# Side-chain requirements of a minibinder against a phage tail protein

The target was a phage tail protein from Enterobacterales, or possibly one domain of it. The site was largely helical, with exposed hydrophobic side chains lying among acidic ones and beside a short loop.

Target sequence: MAKKDLRSLAIAPRAGFRHKTVVVPEWDGATVILREASSGAWLRWREVAVKGEANPDETVKASIEDQITNNILADVTLFVDVLLDESGLQAFSNEDIPLVAESYGPVHARLLKEALDLSKQDIETAEKK

Starting 84-residue binder: SKLLDFLEFMPDQDGEEFFRKLRRFLRLKREIDEGDDDDDLEEKKEELKKLAEEIQKIFQEGYRLYQNPELRKEFREYLRRKRQ

Predicted complex (target, then binder):
């Protein structure tokens, strides 16, 4: 697990996290900082993305409409965590998730993928791959 | 996530259209949930259902492609050449 405690990692968003500075041409050349998603963001992601353990054969707990909604909201939950302004502060809060979801597009998805790829480099070098 | 993996296999133009459908879907869903006294309610519900089916179809097609390792590898090579 963490070398120190999870609390220290969660409150130091730039320290101990991989990050990169990106210029976004589609946003008038705005500069943002992308960082790895925090463990708190992944927990929130799970709460949004996971629908209870329903019986596979008979459950209709998650309609098609709910599945689509939850998939996009889960990604936006991660997006608001990983996107920092040029000062290194989060540009959006968790309260902004519904607003961001209605504007979410290819640029947002590209930025989220870039942020998550910061962590996947370590996963790809793990013994299983 | 499954959505991000799916989007890797979409050309930029199809990606714009896919997200346009998603944004319309989310707006319609909110309007239906908030404006249940609208005369257009049944029309909006029908459009939402159609959008959901279209989005699901696109998502399932891309996800099937993602699950095939050889097609995934071949498609990534295609995209790599196209970006040059």
């Amino acid at each position: 697990m963490a070398k120190k405690d999870l609390r220290s990692l969660a409150i130091a968003p730039r320290a101990g996290f991989r990050h990169k500075t990106v210029v976004v041409p589609e946003w008038d050349g705005a500069t943002v900082i992308l960082r790895e998603a925090s463990s708190g963001a992944w927990l929130r992601w799970r709460e949004v993305a996971v629908k209870g353990e329903a019986n596979p054969d008979e459950t209709v707990k998650a309609s098609i409409e709910d599945q689509i909604t939850n998939n996009i909201l889960a990604d936006v939950t991660l997006f608001v965590d990983v996107l920092l302004d040029e000062s290194g502060l989060q540009a959006f809060s968790n309260e902004d998730i519904p607003l961001v979801a209605e504007s979410y597009g290819p640029v947002h998805a590209r930025l989220l993928k870039e942020a998550l790829d910061l962590s996947k480099q370590d996963i790809e070098t793990a013994e299983k791959k | 996530s499954k959505l991000l993996d799916f989007l890797e296999f979409m050309p930029d133009q199809d990606g714009e259209e896919f997200f346009r459908k998603l944004r319309r879907f989310l707006r319609l869903k909110r309007e239906i949930d908030e404006g249940d006294d609208d005369d257009d309610l049944e029309e909006k519900k029908e459009e939402l259902k159609k959008l959901a089916e279209e989005i699901q179809k696109i998502f399932q097609e891309g996800y099937r492609l993602y699950q095939n390792p050889e097609l995934r590898k071949e498609f990534r090579e295609y995209l790599r050449r196209k970006r040059q």

Initially, the binder's N-terminus and first helix met target Asp75, Ala109 and Leu112. Its second helix reached Ile72 and the stretch from Ala101 to Pro106, while its third lay against Ile64, Glu65 and Ile68. Each mutant was made from, and compared with, the best design so far, termed the incumbent. All structures and effects below are a model's predictions, plausible but experimentally unverified.

## 1. Binder position 59

Phe59→Trp was predicted to be neutral. In the third helix, phenylalanine had only grazed target Asn71, whereas the larger indole packed against both Asn71 and Ile68. The added contact brought no evident advantage, and the starting design remained the incumbent.

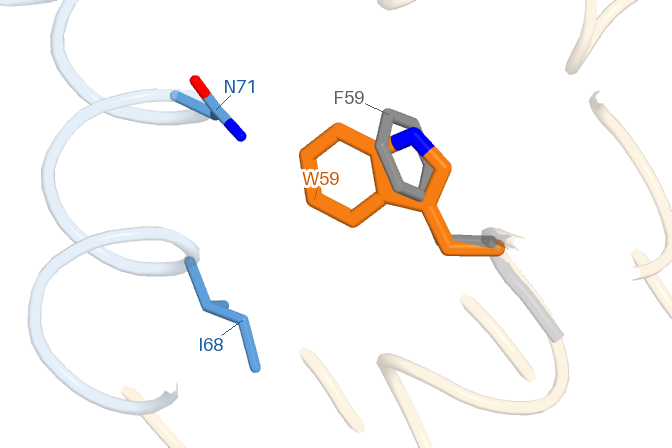
Phe59→Trp beside target Ile68 and Asn71, with the old side chain gray, the new one orange and target residues blue, as in all close-ups. Here and below, any dashes link polar atoms that lie close in one sampled model; the discussion ignores those that don't recur across predictions.

## 2. Binder position 22

Leu22→Gln was predicted to be beneficial and was adopted. Both side chains packed against target Ile72 from the second helix, and binder Arg23 gained contact with target Tyr104. Glutamine may suit a partly exposed position, its methylenes touching the isoleucine while its amide stays solvated.

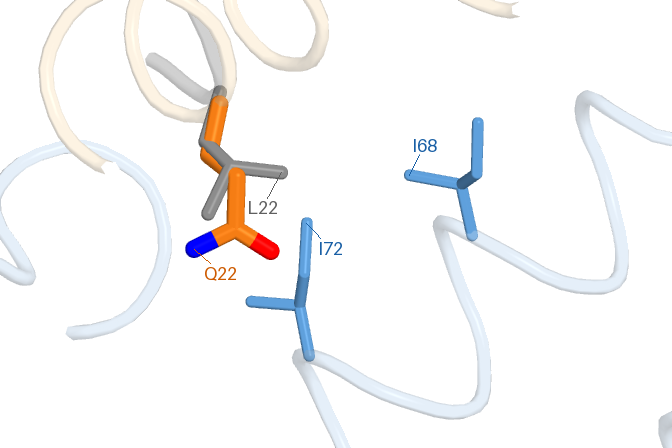
Leu22→Gln near target Ile68 and Ile72.

## 3. Binder position 26

The predicted effect of Leu26→Tyr was neutral. Tyrosine kept this second-helix position's contacts with target Ile72, Ala101 and Glu102 and added Leu73 and Pro98. However, the pose shifted, and binder Leu3 and Arg30 lost their packing against target Asp75 and Glu102, respectively. Gains and losses may have cancelled, and leucine stayed.

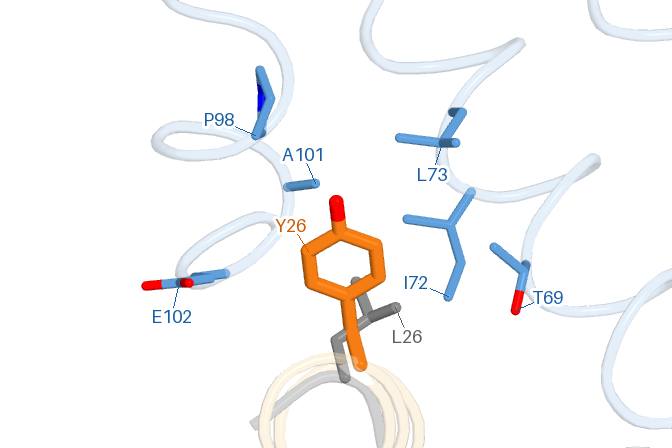
Leu26→Tyr among target Ile72, Leu73, Pro98, Ala101 and Glu102.

## 4. Binder position 1

Ser1→Lys was predicted to be neutral and was not kept. The terminal serine had touched target Trp45 and hydrogen-bonded to Asp75. Lysine retained only the tryptophan contact, in a shifted pose, suggesting that the serine's hydrogen bond was dispensable.

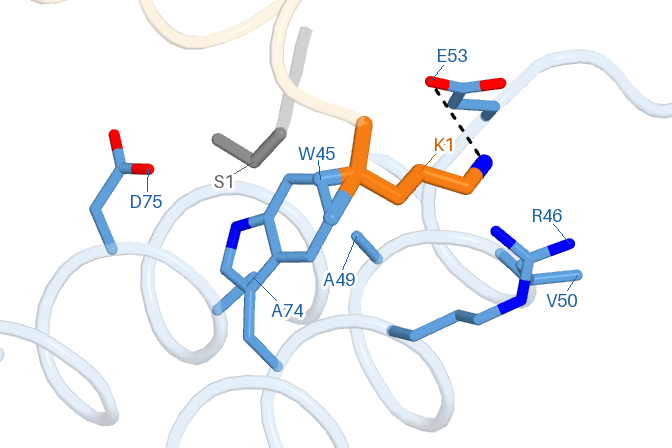
Ser1→Lys near target Trp45 and Asp75.

## 5. Binder position 8

Glu8→Phe was predicted to be neutral, leaving the incumbent in place. The first-helix glutamate had packed against target Lys113 and formed a salt bridge with Lys120, whereas phenylalanine made no lasting contact. That charge pair apparently contributed little, as is common for exposed salt bridges.

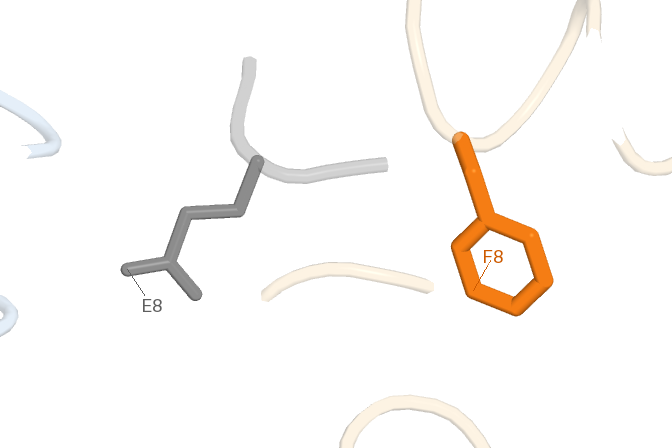
Glu8→Phe, with the old binder laid onto the new pose and no target residue close enough to draw.

## 6. Binder positions 3 and 53

Leu3→Ile/Glu53→Lys was predicted to be beneficial, and both mutations were carried forward. Leu3 had packed against target Asn71 and Asp75, but isoleucine merely brushed Asp75. In the third helix, Lys53 just reached target Ile64, where glutamate had made no steady contact. These sparse contacts did not explain the gain, and neither mutation could be credited alone.

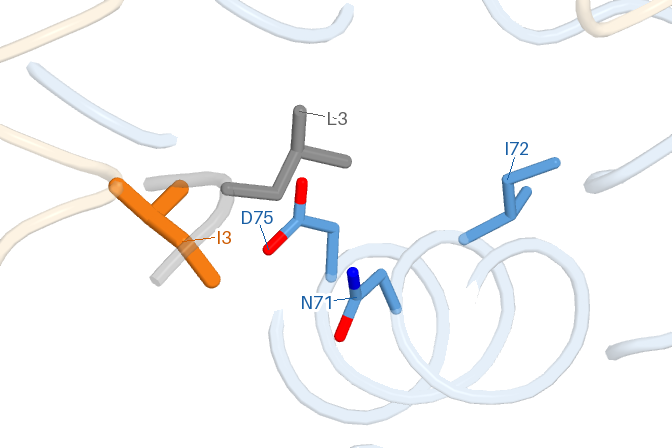
Leu3→Ile beside target Asn71, Ile72 and Asp75.

## 7. Binder position 59

In this newer background, Phe59→Trp was again predicted to be neutral. Phenylalanine now had no stable contact with the target, while tryptophan once more reached Ile68 and Asn71. Covering that surface was apparently insufficient by itself, and the incumbent stood.

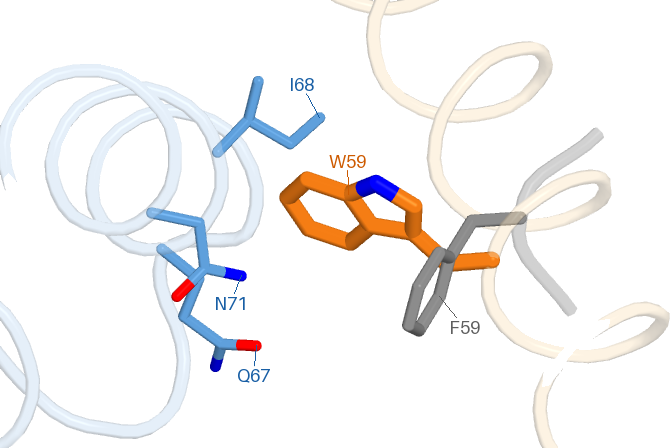
Phe59→Trp near target Gln67, Ile68 and Asn71.

## 8. Binder positions 2 and 65

Lys2→Pro/Leu65→Ile, predicted to be beneficial, became the incumbent. Lys2 had made no persistent contact, but proline packed against target Trp42 and Trp45. Binder residue 65, in the third helix, stayed off the interface. Binder Leu4 gained target Lys113, while binder Arg27 lost a hydrogen bond to the backbone of target Glu102. Proline rings pair well with aromatic faces, making this a plausible but unisolated source of the gain.

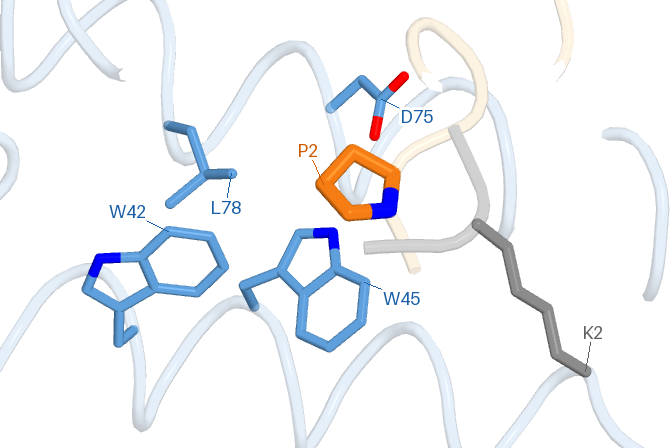
Lys2→Pro near target Trp42, Trp45, Asp75 and Leu78, with the old binder laid onto the new pose.

## 9. Binder positions 4, 48, 56 and 59

Leu4→Ile/Leu48→Phe/Gln56→Ile/Phe59→Trp was predicted to be beneficial, and all four mutations were retained. Ile4 kept leucine's contacts with target Leu112 and Lys113, added Ala109 and formed a backbone hydrogen bond to Asp75. In the third helix, Phe48 lay against target Glu65 as leucine had, Ile56 extended glutamine's contact with Ile64 to Ile68, and Trp59 lightly touched Asn71.

Elsewhere, binder Pro2 reached target Leu78, and binder Asp5 formed a salt bridge with target Lys120. Better hydrophobic packing in both regions may have been responsible, but the individual contributions were unresolved.

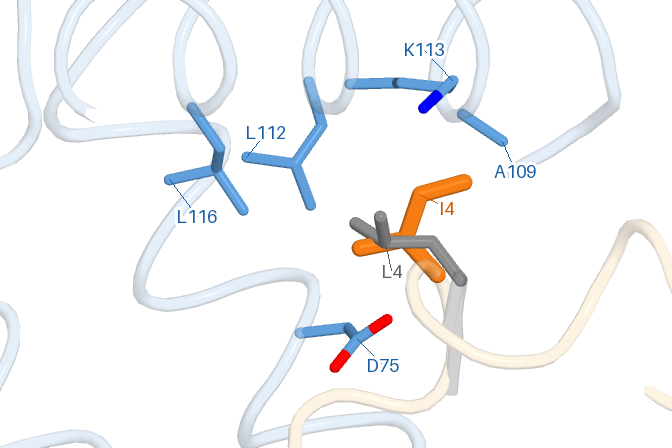
Leu4→Ile among target Asp75, Ala109, Leu112, Lys113 and Leu116.

## 10. Binder positions 1, 5, 14 and 26

Ser1→Pro/Asp5→Phe/Asp14→Glu/Leu26→Trp was predicted to be deleterious and was discarded. Pro1, like serine, only skimmed target Trp45. Phe5 exchanged the Lys120 salt bridge for packing against target Trp42 and Leu116, and Glu14, in a loop, lost a faint contact with target Pro106. Trp26 added target Thr69 and Leu73 to leucine's partners.

Meanwhile, binder Glu16, Phe19 and Arg23 lost packing against target Pro106, Tyr104 and Glu102, respectively. The bulky indole may have displaced the second helix, although any of the four mutations could have contributed.

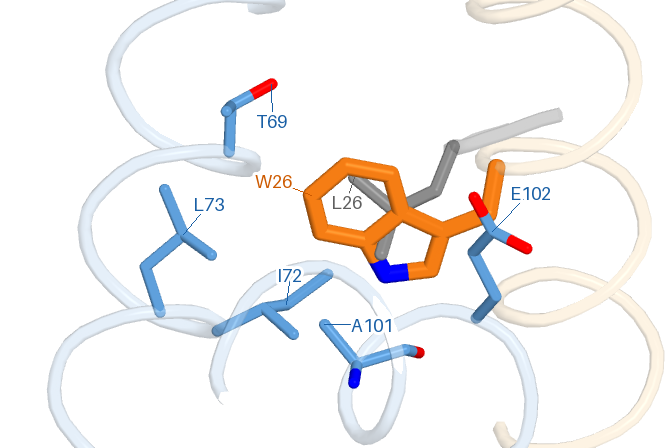
Leu26→Trp among target Thr69, Ile72, Leu73, Ala101 and Glu102.

## 11. Binder position 23

Arg23→Trp was predicted to be strongly deleterious and was rejected. From the second helix, arginine had lain along target Glu102, Ser103 and Tyr104 and hydrogen-bonded to the Tyr104 backbone. The mutant could not be placed reliably on the target. A rigid indole probably could not replace a flexible, cationic hydrogen-bond donor on this polar surface.

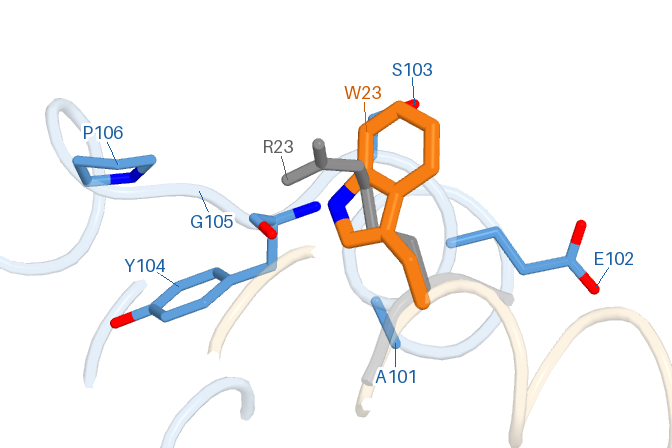
Arg23→Trp beside target Ala101 to Pro106, with the mutant laid onto the earlier design's pose.

## 12. Binder position 5

For Asp5→Asn the prediction was neutral, and aspartate stayed. Removing this first-helix charge abolished the salt bridge with target Lys120, leaving a slight contact with Lys113. As at position 8, pairing with Lys120 seemed unimportant.

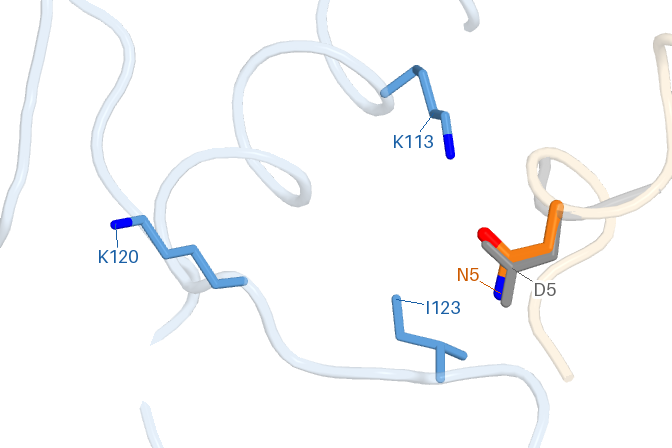
Asp5→Asn near target Lys113, Lys120 and Ile123.

## 13. Binder position 70

Glu70→Pro was predicted to be neutral and was not adopted. Neither side chain engaged the target steadily from the fourth helix, although binder Glu16 lost contact with target Pro106. Proline was perhaps tolerated because it lay near the start of the helix.

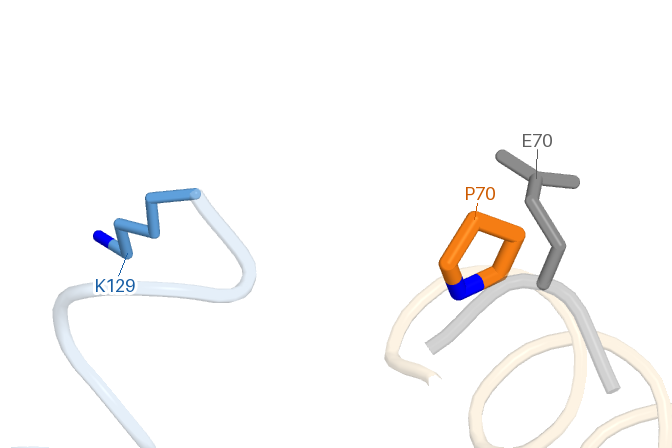
Glu70→Pro with target Lys129.

## 14. Binder position 56

Ile56→Leu was predicted to be neutral, so isoleucine remained. Leucine held on to target Ile64 but not Ile68. Either aliphatic shape appeared adequate for this hydrophobic patch.

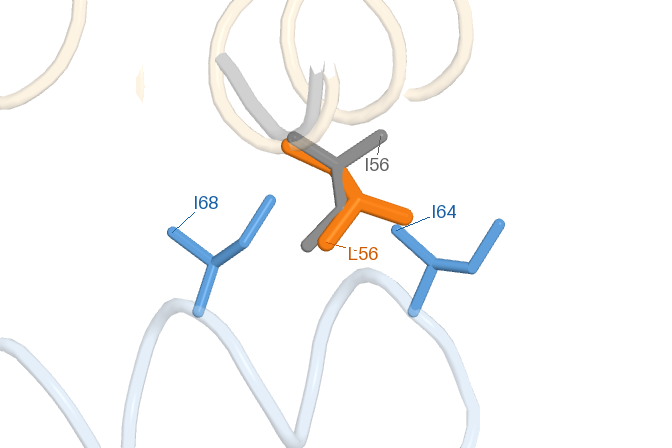
Ile56→Leu against target Ile64 and Ile68.

## 15. Binder position 48

A neutral effect was predicted for Phe48→Tyr, and the incumbent was unchanged. Both rings packed against target Glu65, and the added hydroxyl found no evident partner on the target.

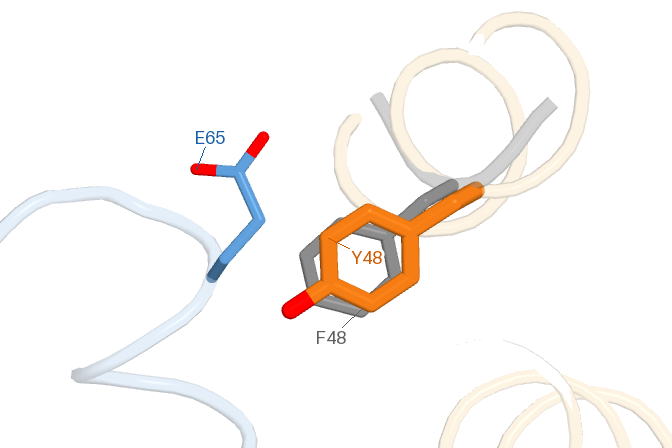
Phe48→Tyr beside target Glu65.

## 16. Binder position 18

Phe18→Leu was predicted to be beneficial and was carried forward. Neither residue contacted the target consistently from the second helix. Binder Trp59 gained packing against target Ile72, however, while binder Glu16 lost target Pro106. The effect was presumably indirect, with the smaller side chain perhaps letting the binder's helices settle differently.

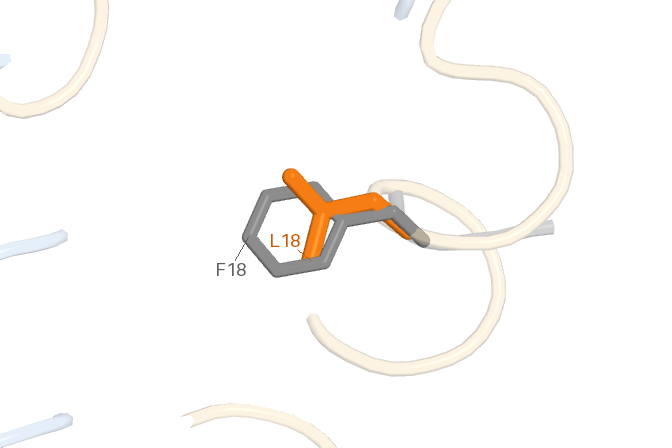
Phe18→Leu, with no target residue close enough to draw.

## 17. Binder positions 4 and 19

Ile4→Leu/Phe19→Tyr was predicted to be deleterious, and the incumbent was kept. Leu4 retained target Leu112 and Lys113 and gained Leu116, but lost Ala109 and the backbone hydrogen bond to Asp75. In the second helix, Tyr19 preserved phenylalanine's contacts with target Tyr104, Gly105, Pro106 and Ala109. Binder Pro2 and Trp59 lost target Leu78 and Ile72, respectively. These changes pointed toward position 4, but a cost from burying the tyrosine hydroxyl could not be excluded.

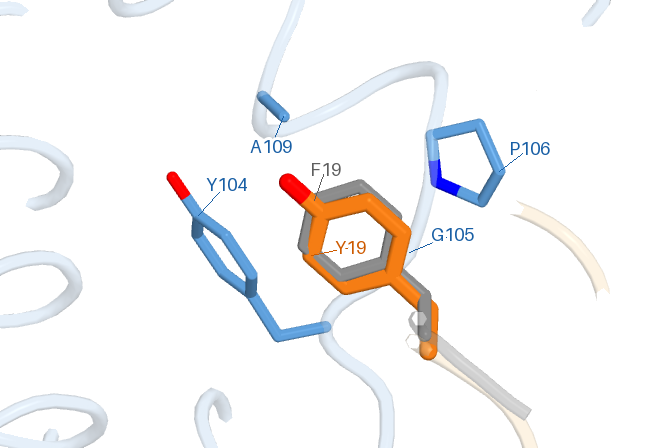
Phe19→Tyr against target Tyr104, Gly105, Pro106 and Ala109.

## The final design and the target's preferences

Mutant 16 was the best design overall, predicted to be far better than the start and modelled with a confident interface.

Final sequence: SPIIDFLEFMPDQDGEELFRKQRRFLRLKREIDEGDDDDDLEEKKEEFKKLAKEIIKIWQEGYRIYQNPELRKEFREYLRRKRQ

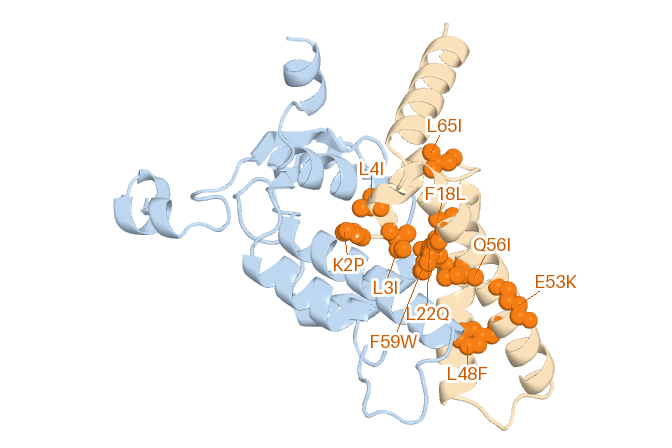
The final complex, with the target pale blue, the binder pale orange and side chains that differ from the start as orange spheres.

At the binder's N-terminus, the predictions favored Pro2 against target Trp42, Trp45 and Leu78, followed by Ile3 and Ile4, whose backbones hydrogen-bonded to target Asp75. Ile4 also covered target Ala109, Leu112 and Lys113. Each of these residues arrived with other mutations, so the evidence supported them only in combination.

In the second helix, the favored arrangement placed Phe19 over the target's Tyr104–Pro106 stretch, Gln22 and Leu26 against target Ile72, and Arg30 in a salt bridge with target Glu102. The clearest predicted need was at position 23, where arginine bonded to the target's Tyr104 backbone. Binder Phe25, Phe48, Ile55, Ile56 and Trp59 supplied hydrophobic cover along the target helix bearing Ile64, Glu65 and Ile68. Behind the interface, leucine was preferred to phenylalanine at binder position 18.

The predictions argued most strongly against tryptophan at binder position 23, and less conclusively against tryptophan at 26 or leucine at 4 paired with tyrosine at 19. They gave little reason to pursue salt bridges to target Lys120, or to enlarge side chains merely to touch more of the target.